Target, a bacterial ferrous iron transporter FeoA-like domain-containing protein: MLFWPVCVGSSHFRIFNKKEFMIPFATQKLMSLWNLKEKEIAIICGLSENIPDRYRRRLRELGFHVDEKVLCVKRTFAGGPRLYRIGNCVYSLERDIADAIEVRKEIL

Starting antibody Fv, with VH and VL each numbered sequentially: VH: EVQLVESGGGLVQPGGSLRLSCAASEFKISRAVMSWVRQAPGKGLEWVSVINQGGNTAYADSVKGRFTISRDNSKNTLYLQMNSLRAEDTGVYYCARNNANLFLYWGQGTLVTVSS VL: DIQMTQSPSSLSASVGDRVTITCQASQDVSKHLNWYQQKPGKAPKLLIFDASSLRTGVPSRFSASGSGTDFTFTISSLQPEDIATYYCHQSKKLPLTFGQGTRLEIK

In silico complex, binder last:
């Protein structure tokens, strides 16, 4: 069982880039979801082919879509599963699964 | 799976025009920074143009004034209008989704040949 | 504009060899230097970003280092599937520019 969903109230993050003109892009750091620190928010970039397609399909069904926000809720002691929020739901993901999810953080 | 599918390439004479299209799937193009990158036969990669989430654009000097990047959010499609084409514009044109200034996802490309 | 110069332009090596490619920028790009792999007939793929960070899913035999103007890309043990052209790319400022490429072949 890869997931233990707990659905909570809505939390919405909207990146608003008002009046930015001279540089059309902000620098964003790519990383695996596993490396997202506790209480940090990132945006999903995609799912790696390093895991079987059935797991990638399942993750997409659970809301791990490109451009969705993900929060690292809790890191467990000794490298056990970590808790991540997508939309209103919290999921427990093992390392091999979370390591296959590519995310980006904005660096301003 | 994220997919970018280019179309609209072909053979055109110098001075002619083409419009390239790039259909995006699995993300909304309105939320993305998108680029065109080209590659002349047997040569390296050259960035051509970019459009950001707000619709601001930038162009390589070699195409400025001749090429226009645009998008249609309702069709989830990126465009490159290419006018006043020259032989040196010949190459494979890739559509790419950027993560900032990195080219994260690429289409398979569409060939443009500018020849008399 | 920032010019990117790769060395060598082409390279032949045997399976299992350590392969090294260098890239020099004409201006300081800090850590904003990235590496792409392009196999024949395919689109490029991002392998390494921010000078040394492996993209998710890239095999650990790939590595890179450098800062400023001088950068190195390494394959620790060449595999047959690594036949490709490799490009460095600066992402510090527009226009975004690539090196001329290094074509890697298996002996």
């Amino acid at each position: 069982m890869l997931f233990w969903p707990v659905c909570v109230g809505s939390s919405h993050f909207r990146i608003f880039n008002k009046k930015e003109f001279m540089i059309p892009f902000a620098t964003q750091k790519l990383m695996s979801l596993w490396n997202l620190k506790e209480k940090e928010i990132a945006i999903i970039c995609g799912l790696s082919e390093n895991i079987p397609d059935r797991y990638r399909r399942r993750l997409r069904e659970l809301g791990f879509h490109v451009d969705e926000k993900v929060l690292c809720v809790k890191r467990t002691f000794a490298g056990g599963p970590r808790l991540y929020r997508i939309g209103n739901c919290v999921y427990s993901l093992e390392r091999d699964i979370a390591d296959a999810i590519e995310v980006r953080k904005e660096i301003l | 799976e994220v997919q970018l599918v280019e179309s609209g390439g072909g053979l055109v004479q110098p001075g002619g025009s083409l419009r390239l299209s790039c259909a995006a799937s699995e993300f909304k193009i309105s939320r993305a920074v998108m680029s065109w990158v080209r590659q002349a036969p047997g040569k390296g990669l050259e960035w051509v143009s970019v459009i950001n989430q707000g619709g601001n654009t930038a162009y390589a000097d070699s195409v400025k004034g001749r090429f226009t990047i645009s998008r249609d959010n309702s069709k989830n499609t990126l465009y490159l209008q290419m006018n006043s084409l020259r032989a040196e514009d010949t190459g494979v044109y890739y559509c790419a989704r950027n993560n900032a200034n990195l080219f994260l996802y690429w289409g398979q490309g569409t060939l443009v040949t500018v020849s008399s | 504009d920032i010019q990117m110069t790769q060395s060598p332009s082409s390279l032949s090596a045997s399976v299992g060899d350590r392969v090294t490619i260098t890239c020099q920028a004409s201006q300081d790009v800090s850590k904003h230097l990235n590496w792409y792999q392009q196999k024949p007939g395919k689109a490029p793929k991002l392998l390494i970003f921010d000078a040394s960070s492996l993209r998710t899913g890239v095999p650990s035999r790939f590595s890179a280092s450098g800062s400023g103007t001088d950068f190195t890309f390494t394959i620790s043990s060449l595999q047959p599937e690594d036949i490709a052209t490799y490009y460095c790319h600066q992402s510090k400022k527009l226009p975004l520019t690539f090196g001329q490429g290094t074509r890697l072949e298996i002996k």

All structures and binding outcomes here were computed by a model, and none was measured experimentally.

## Mutant 1

VH Asn101Met changed a CDR-H3 residue with no steady target contact, and VL Phe49Tyr a framework ring resting on target Leu30. Predicted binding was about the same, so the starting design remained the parent sequence. In a shifted pose, Met101 reached target Phe25 and Tyr49 added a hydrogen bond to the Leu30 backbone. These extra contacts brought no net benefit.

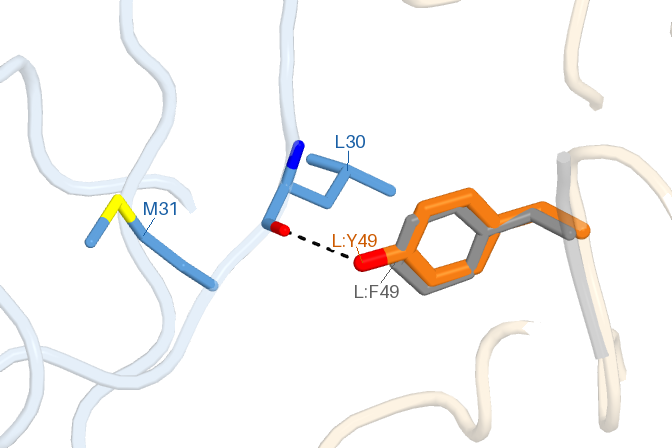
VL Phe49Tyr beside target Leu30 and Met31, with the old side chain gray, the new one orange and target residues blue. The close-ups each come from a single predicted structure, whose polar contacts are dashed; the text goes by what most predictions agree on, which may be fewer bonds.

## Mutant 2

VH Leu104Val and VL Phe49Leu shrank side chains that lay against target Cys45 and Leu30, respectively. The mutant was inferior by the score and was dropped. The pose moved, both new residues touched Leu30, and VH Asn56 left target Phe21. The smaller groups may have covered the hydrophobic patch less fully.

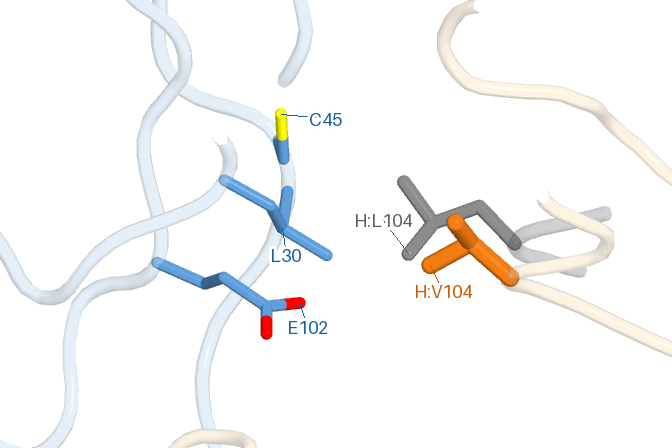
VH Leu104Val with target Leu30, Cys45 and Glu102.

## Mutant 3

VL Arg55Met replaced a CDR-L2 residue salt-bridged to target Glu102, while VL Leu94Thr altered a CDR-L3 residue without a steady partner. This pair was predicted to bind far worse and was discarded. The model could not place the antibody reliably, plausibly because uncharged methionine could not keep the salt bridge.

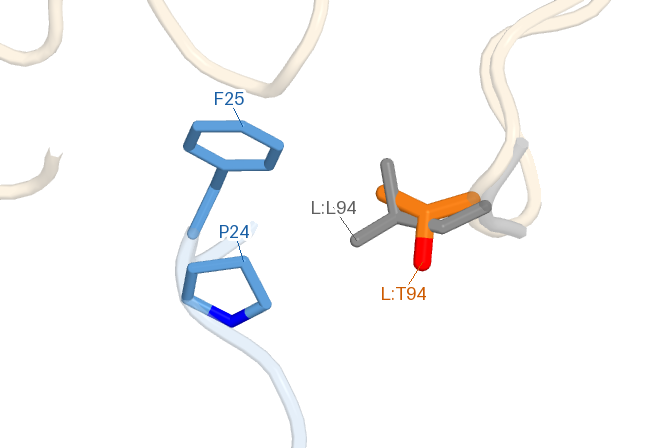
VL Leu94Thr laid onto the parent's pose, near target Pro24 and Phe25.

## Mutant 4

VH Gln53Glu in CDR-H2 and VH Asn101Gly in CDR-H3 changed two residues that lacked consistent target contacts. Superior by the score, this mutant became the parent sequence. Glu53 still had no partner and Gly101 only grazed target Phe25, but the pose shifted. VH Asn99 now met target Cys45, and VH Ala100 lay against target Gln28, hydrogen-bonding to it through its own backbone. Glycine's flexibility may have let CDR-H3 settle closer, though a contribution from Glu53 could not be excluded.

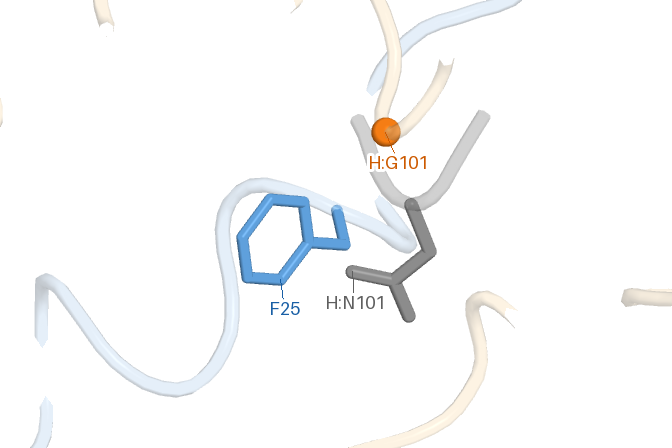
VH Asn101Gly beside target Phe25.

## Mutant 5

VH Leu102Phe and VL Leu96Phe put aromatic rings where leucines had touched target Leu30 and Phe25, respectively. Predicted binding was much worse, and the parent sequence stood. Phe102 stayed on Leu30, but Phe96 moved to target Ile23, and the shifted pose lost the VH Asn99 contact and VH Ala100 hydrogen bond just gained. The added bulk probably displaced CDR-H3.

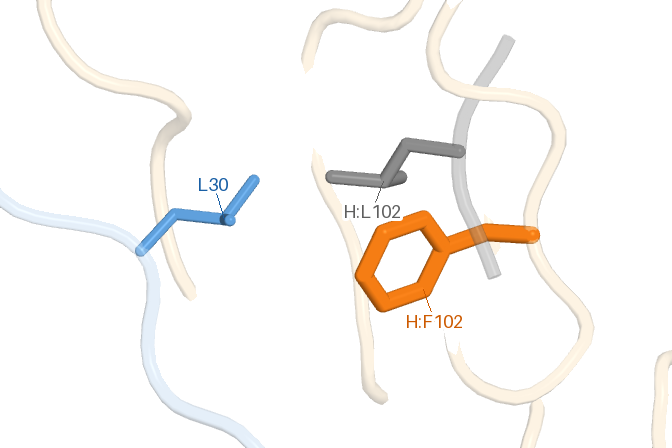
VH Leu102Phe beside target Leu30.

## Mutant 6

VH Leu102Ile reshaped the residue on target Leu30, and VL Arg55Gln neutralized the one paired with target Glu102. The result was far inferior by the score and was not kept. No dependable pose emerged. The missing salt bridge was a likely cause, although isoleucine's branching near the backbone may also have hurt.

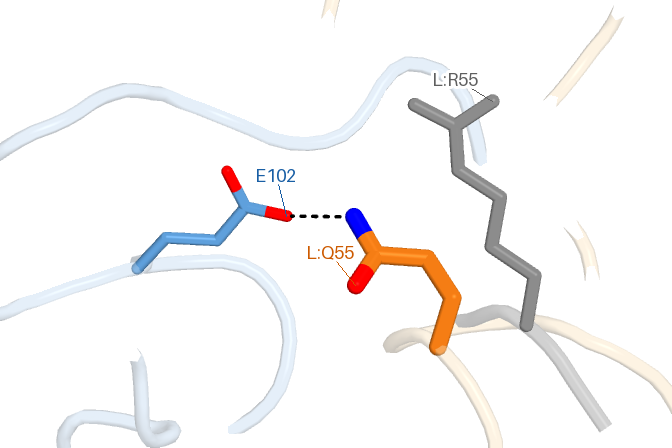
VL Arg55Gln beside target Glu102.

## Mutant 7

VH Gly101Glu and VH Leu102Arg introduced charges where glycine had brushed target Phe25 and leucine had covered target Leu30. The mutant was predicted to bind much worse and was set aside. Its placement was uncertain. Burying charged groups against these nonpolar residues would probably have meant shedding water with little in return.

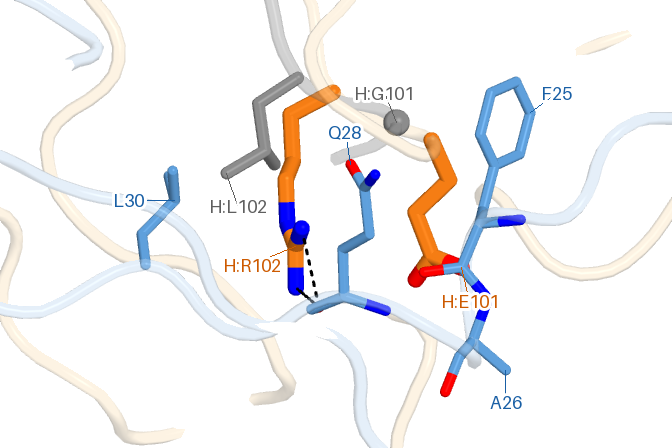
VH Gly101Glu and Leu102Arg with target Phe25, Ala26, Gln28 and Leu30.

## Mutant 8

VH Asn56Phe changed the CDR-H2 residue touching target Phe21, and VH Leu102Ile the contact with target Leu30. By the score this pair was far inferior, and neither mutation was retained. Phe56 found no steady partner, Ile102 hardly reached Leu30, and the VH Asn99 contact and VH Ala100 hydrogen bond disappeared. As in mutant 5, this suggested that leucine's shape mattered at position 102, though Phe56 may have shared the blame.

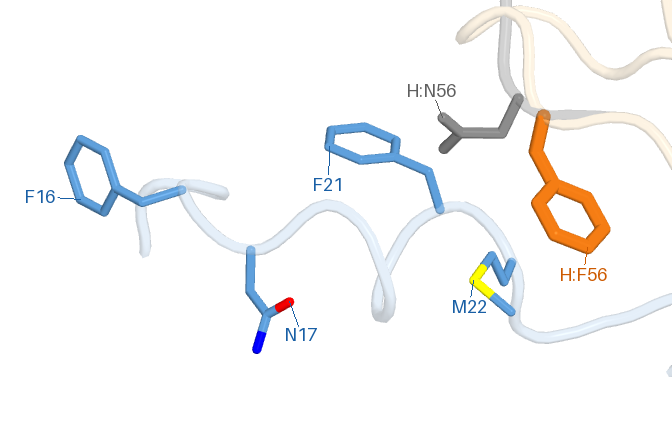
VH Asn56Phe with target Phe16, Asn17, Phe21 and Met22.

## Mutant 9

VH Arg97Val and VL Arg55Phe removed the arginines salt-bridged to target Asp67 and Glu102, respectively. Arg97 had also sat near the like charge of target Arg104. Binding was predicted to be far worse, leaving the parent sequence in place. The model settled on no clear pose. Any relief of repulsion was apparently outweighed by the loss of the charge pairs.

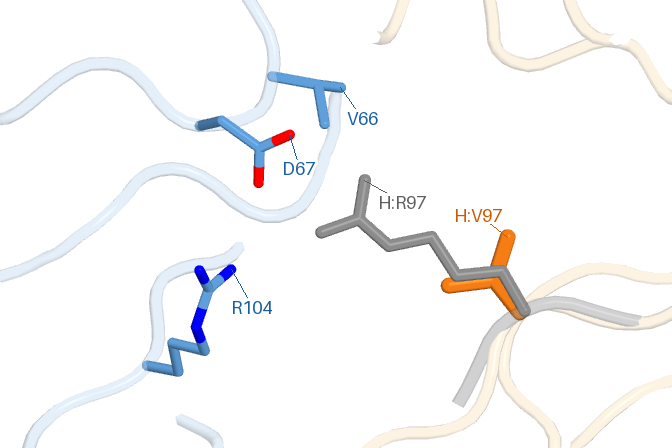
VH Arg97Val laid onto the parent's pose, with target Val66, Asp67 and Arg104.

## Mutant 10

VH Arg31Asp reversed a CDR-H1 charge lightly touching target Asp67, and VL Thr56Asn altered a CDR-L2 contact with target Ala100. The mutant proved greatly inferior by the score and was dropped. No trustworthy pose was available to explain this, but repulsion between Asp31 and target Asp67 was a reasonable guess.

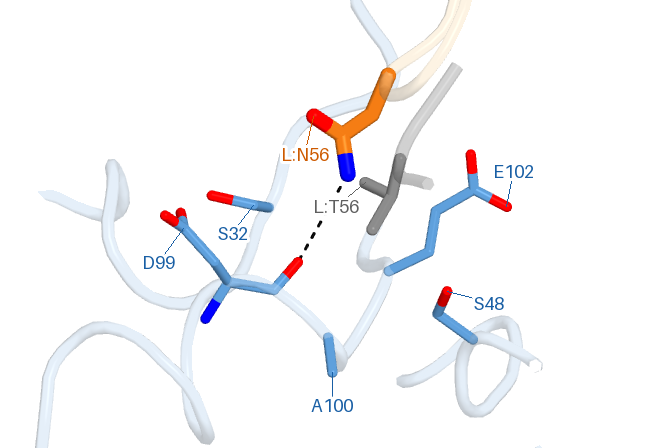
VL Thr56Asn with target Ser32, Ser48, Asp99, Ala100 and Glu102.

## Mutant 11

VL Arg55Ser shortened the partner of target Glu102, while VL Leu96Tyr enlarged the residue against target Phe25. Predicted to bind far worse, the pair was discarded. It could not be positioned with confidence, like every mutant lacking VL Arg55. That pattern implicated the salt bridge, although Arg55 was never changed alone and tyrosine may have crowded Phe25.

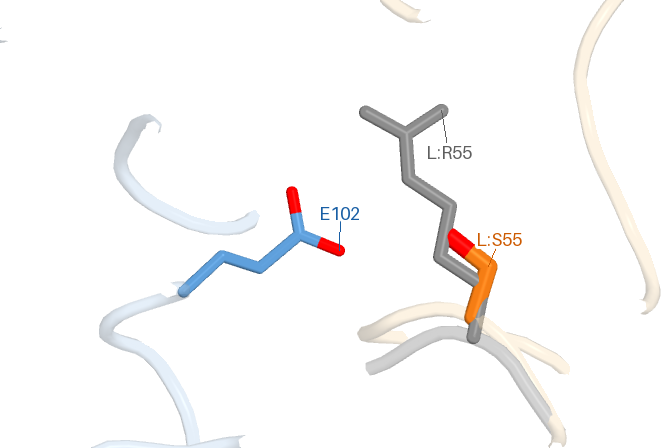
VL Arg55Ser laid onto the parent's pose, beside target Glu102.

## Mutant 12

VH Asn56Lys and VH Asn99Asp placed charges where asparagines had touched target Phe21 and Cys45, respectively. This mutant was predicted to bind better and became the parent sequence. Lys56 lay along target Glu20 and Met22, forming a salt bridge with Glu20, and VH Asn52 also reached Met22. VH Asp99 kept the Cys45 contact and paired with target Arg104. Both new charges thus met opposite ones, which probably explained the gain. The aspartate may also have eased repulsion between VH Arg97 and target Arg104.

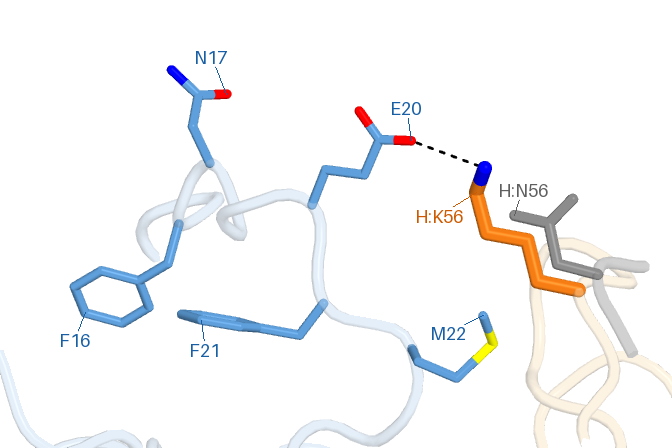
VH Asn56Lys with target Phe16, Asn17, Glu20, Phe21 and Met22.

## Mutant 13

VH Gly54Asn changed a CDR-H2 residue with no regular contact, and VH Asn98Ile a CDR-H3 residue that just reached target Ile23. The pair was superior by the score and was carried into the parent sequence. Asn54 gained no steady partner and VH Asn52 lost target Met22, but Ile98 nestled against target Phe25. Trading a polar amide for a hydrocarbon beside that ring seemed the likelier source of the improvement.

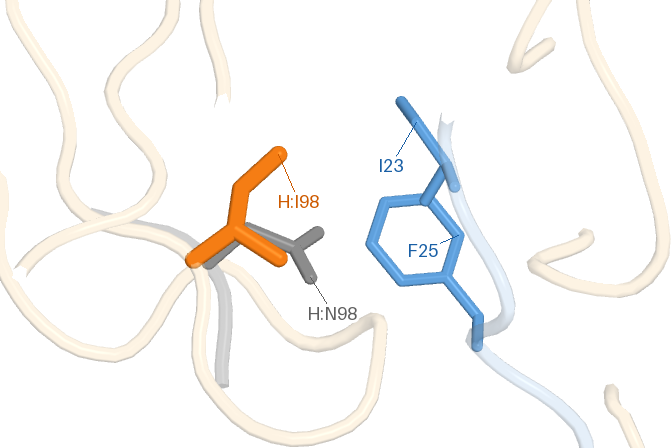
VH Asn98Ile with target Ile23 and Phe25.

## Mutant 14

VL Thr56Val replaced a residue that touched target Ser48 and hydrogen-bonded to the backbone of target Asp99. It came with VL Leu94Ile, at a position now resting on target Ile23. The mutant was roughly level by the score, and the parent sequence was kept. Val56 and Ile94 preserved the packing, but the hydrogen bond went, as did links from VH Glu1 to target Arg56 and from VH Arg31 to target Asp67. Both positions appeared to tolerate similarly sized replacements.

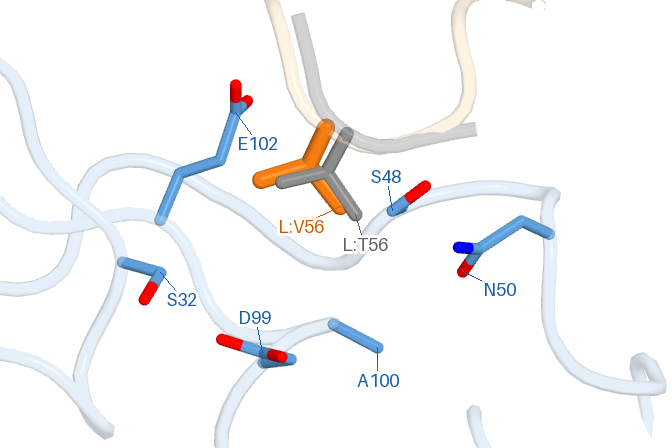
VL Thr56Val with target Ser32, Ser48, Asn50, Asp99, Ala100 and Glu102.

## Mutant 15

VH Arg97Gly removed the side chain paired with target Asp67, and VL Asp50Trp enlarged a CDR-L2 residue that skimmed target Lys29. Predicted binding was far worse, so neither was adopted. The model gave no reliable arrangement. The lost salt bridge may have been responsible, as suspected in mutant 9, but tryptophan's bulk could also have interfered.

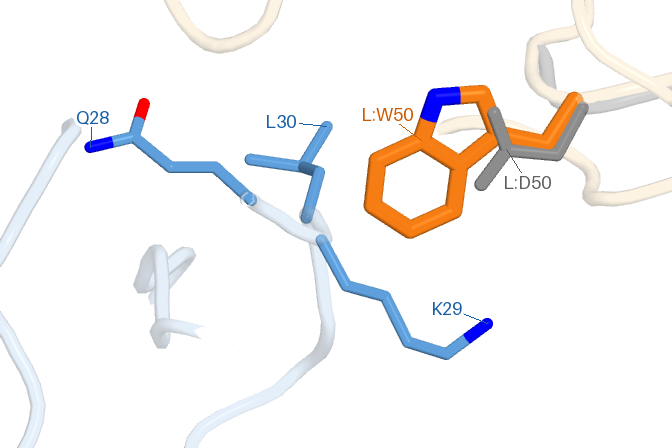
VL Asp50Trp laid onto the parent's pose, with target Gln28, Lys29 and Leu30.

## Mutant 16

VH Arg31Lys changed a residue hydrogen-bonded to the backbone of target Asp67, and VH Gly101Asn restored the original asparagine where glycine had grazed target Phe25. The mutant was predicted to bind worse and was not kept. Lys31 lost the hydrogen bond, Asn101 leaned on target Ala26, and VH Glu1 lost its salt bridge to target Arg56. Positive charge alone may have been insufficient at position 31, or CDR-H3 may have missed glycine's flexibility.

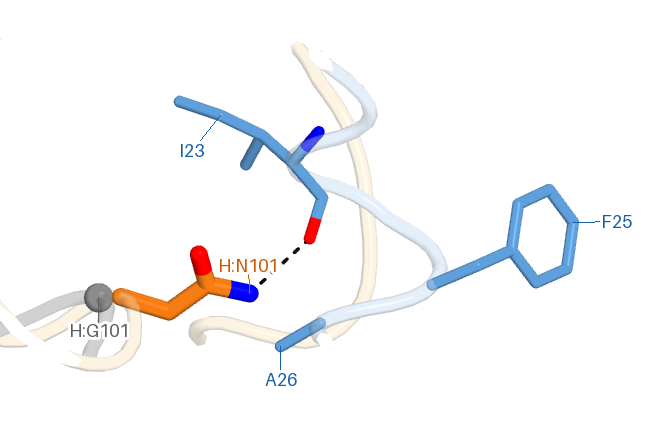
VH Gly101Asn with target Ile23, Phe25 and Ala26.

## What the predictions favored

The best design was mutant 13, predicted to bind far better than the start and modelled with a confident interface. It carried Gln53Glu, Gly54Asn, Asn56Lys, Asn98Ile, Asn99Asp and Asn101Gly, all in VH.

Final sequence: VH: EVQLVESGGGLVQPGGSLRLSCAASEFKISRAVMSWVRQAPGKGLEWVSVINENGKTAYADSVKGRFTISRDNSKNTLYLQMNSLRAEDTGVYYCARIDAGLFLYWGQGTLVTVSS VL: DIQMTQSPSSLSASVGDRVTITCQASQDVSKHLNWYQQKPGKAPKLLIFDASSLRTGVPSRFSASGSGTDFTFTISSLQPEDIATYYCHQSKKLPLTFGQGTRLEIK

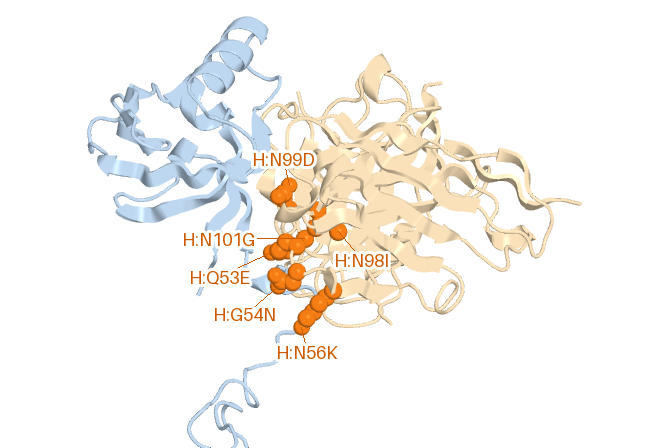
The final complex, with the target pale blue, the antibody pale orange and side chains that differ from the start as orange spheres.

The predictions favored closely fitted nonpolar side chains over the target's hydrophobic residues. VH Ile98 and VL Leu96 met target Phe25, while VH Leu102, VH Leu104 and VL Phe49 surrounded target Leu30. VH Leu104 and Tyr105 covered target Cys45, with Tyr105 also hydrogen-bonding to its backbone. Glycine at VH 101 appeared to help CDR-H3 fit.

Around this core, the predictions favored complementary charges: VL Arg55 for target Glu102, VH Arg97 for target Asp67, VH Lys56 for target Glu20 and VH Asp99 for target Arg104. Arginine also seemed preferable at VH 31, next to target Asp67.

Because mutations came in pairs, each residue's share remained an inference. The predictions argued most consistently against replacing VL Arg55, VH Arg97 or VH Leu102. They also disfavored mutants with aromatic rings at VL 96, smaller side chains at both VH 104 and VL 49, charges at VH 101 and 102, or an acid at VH 31.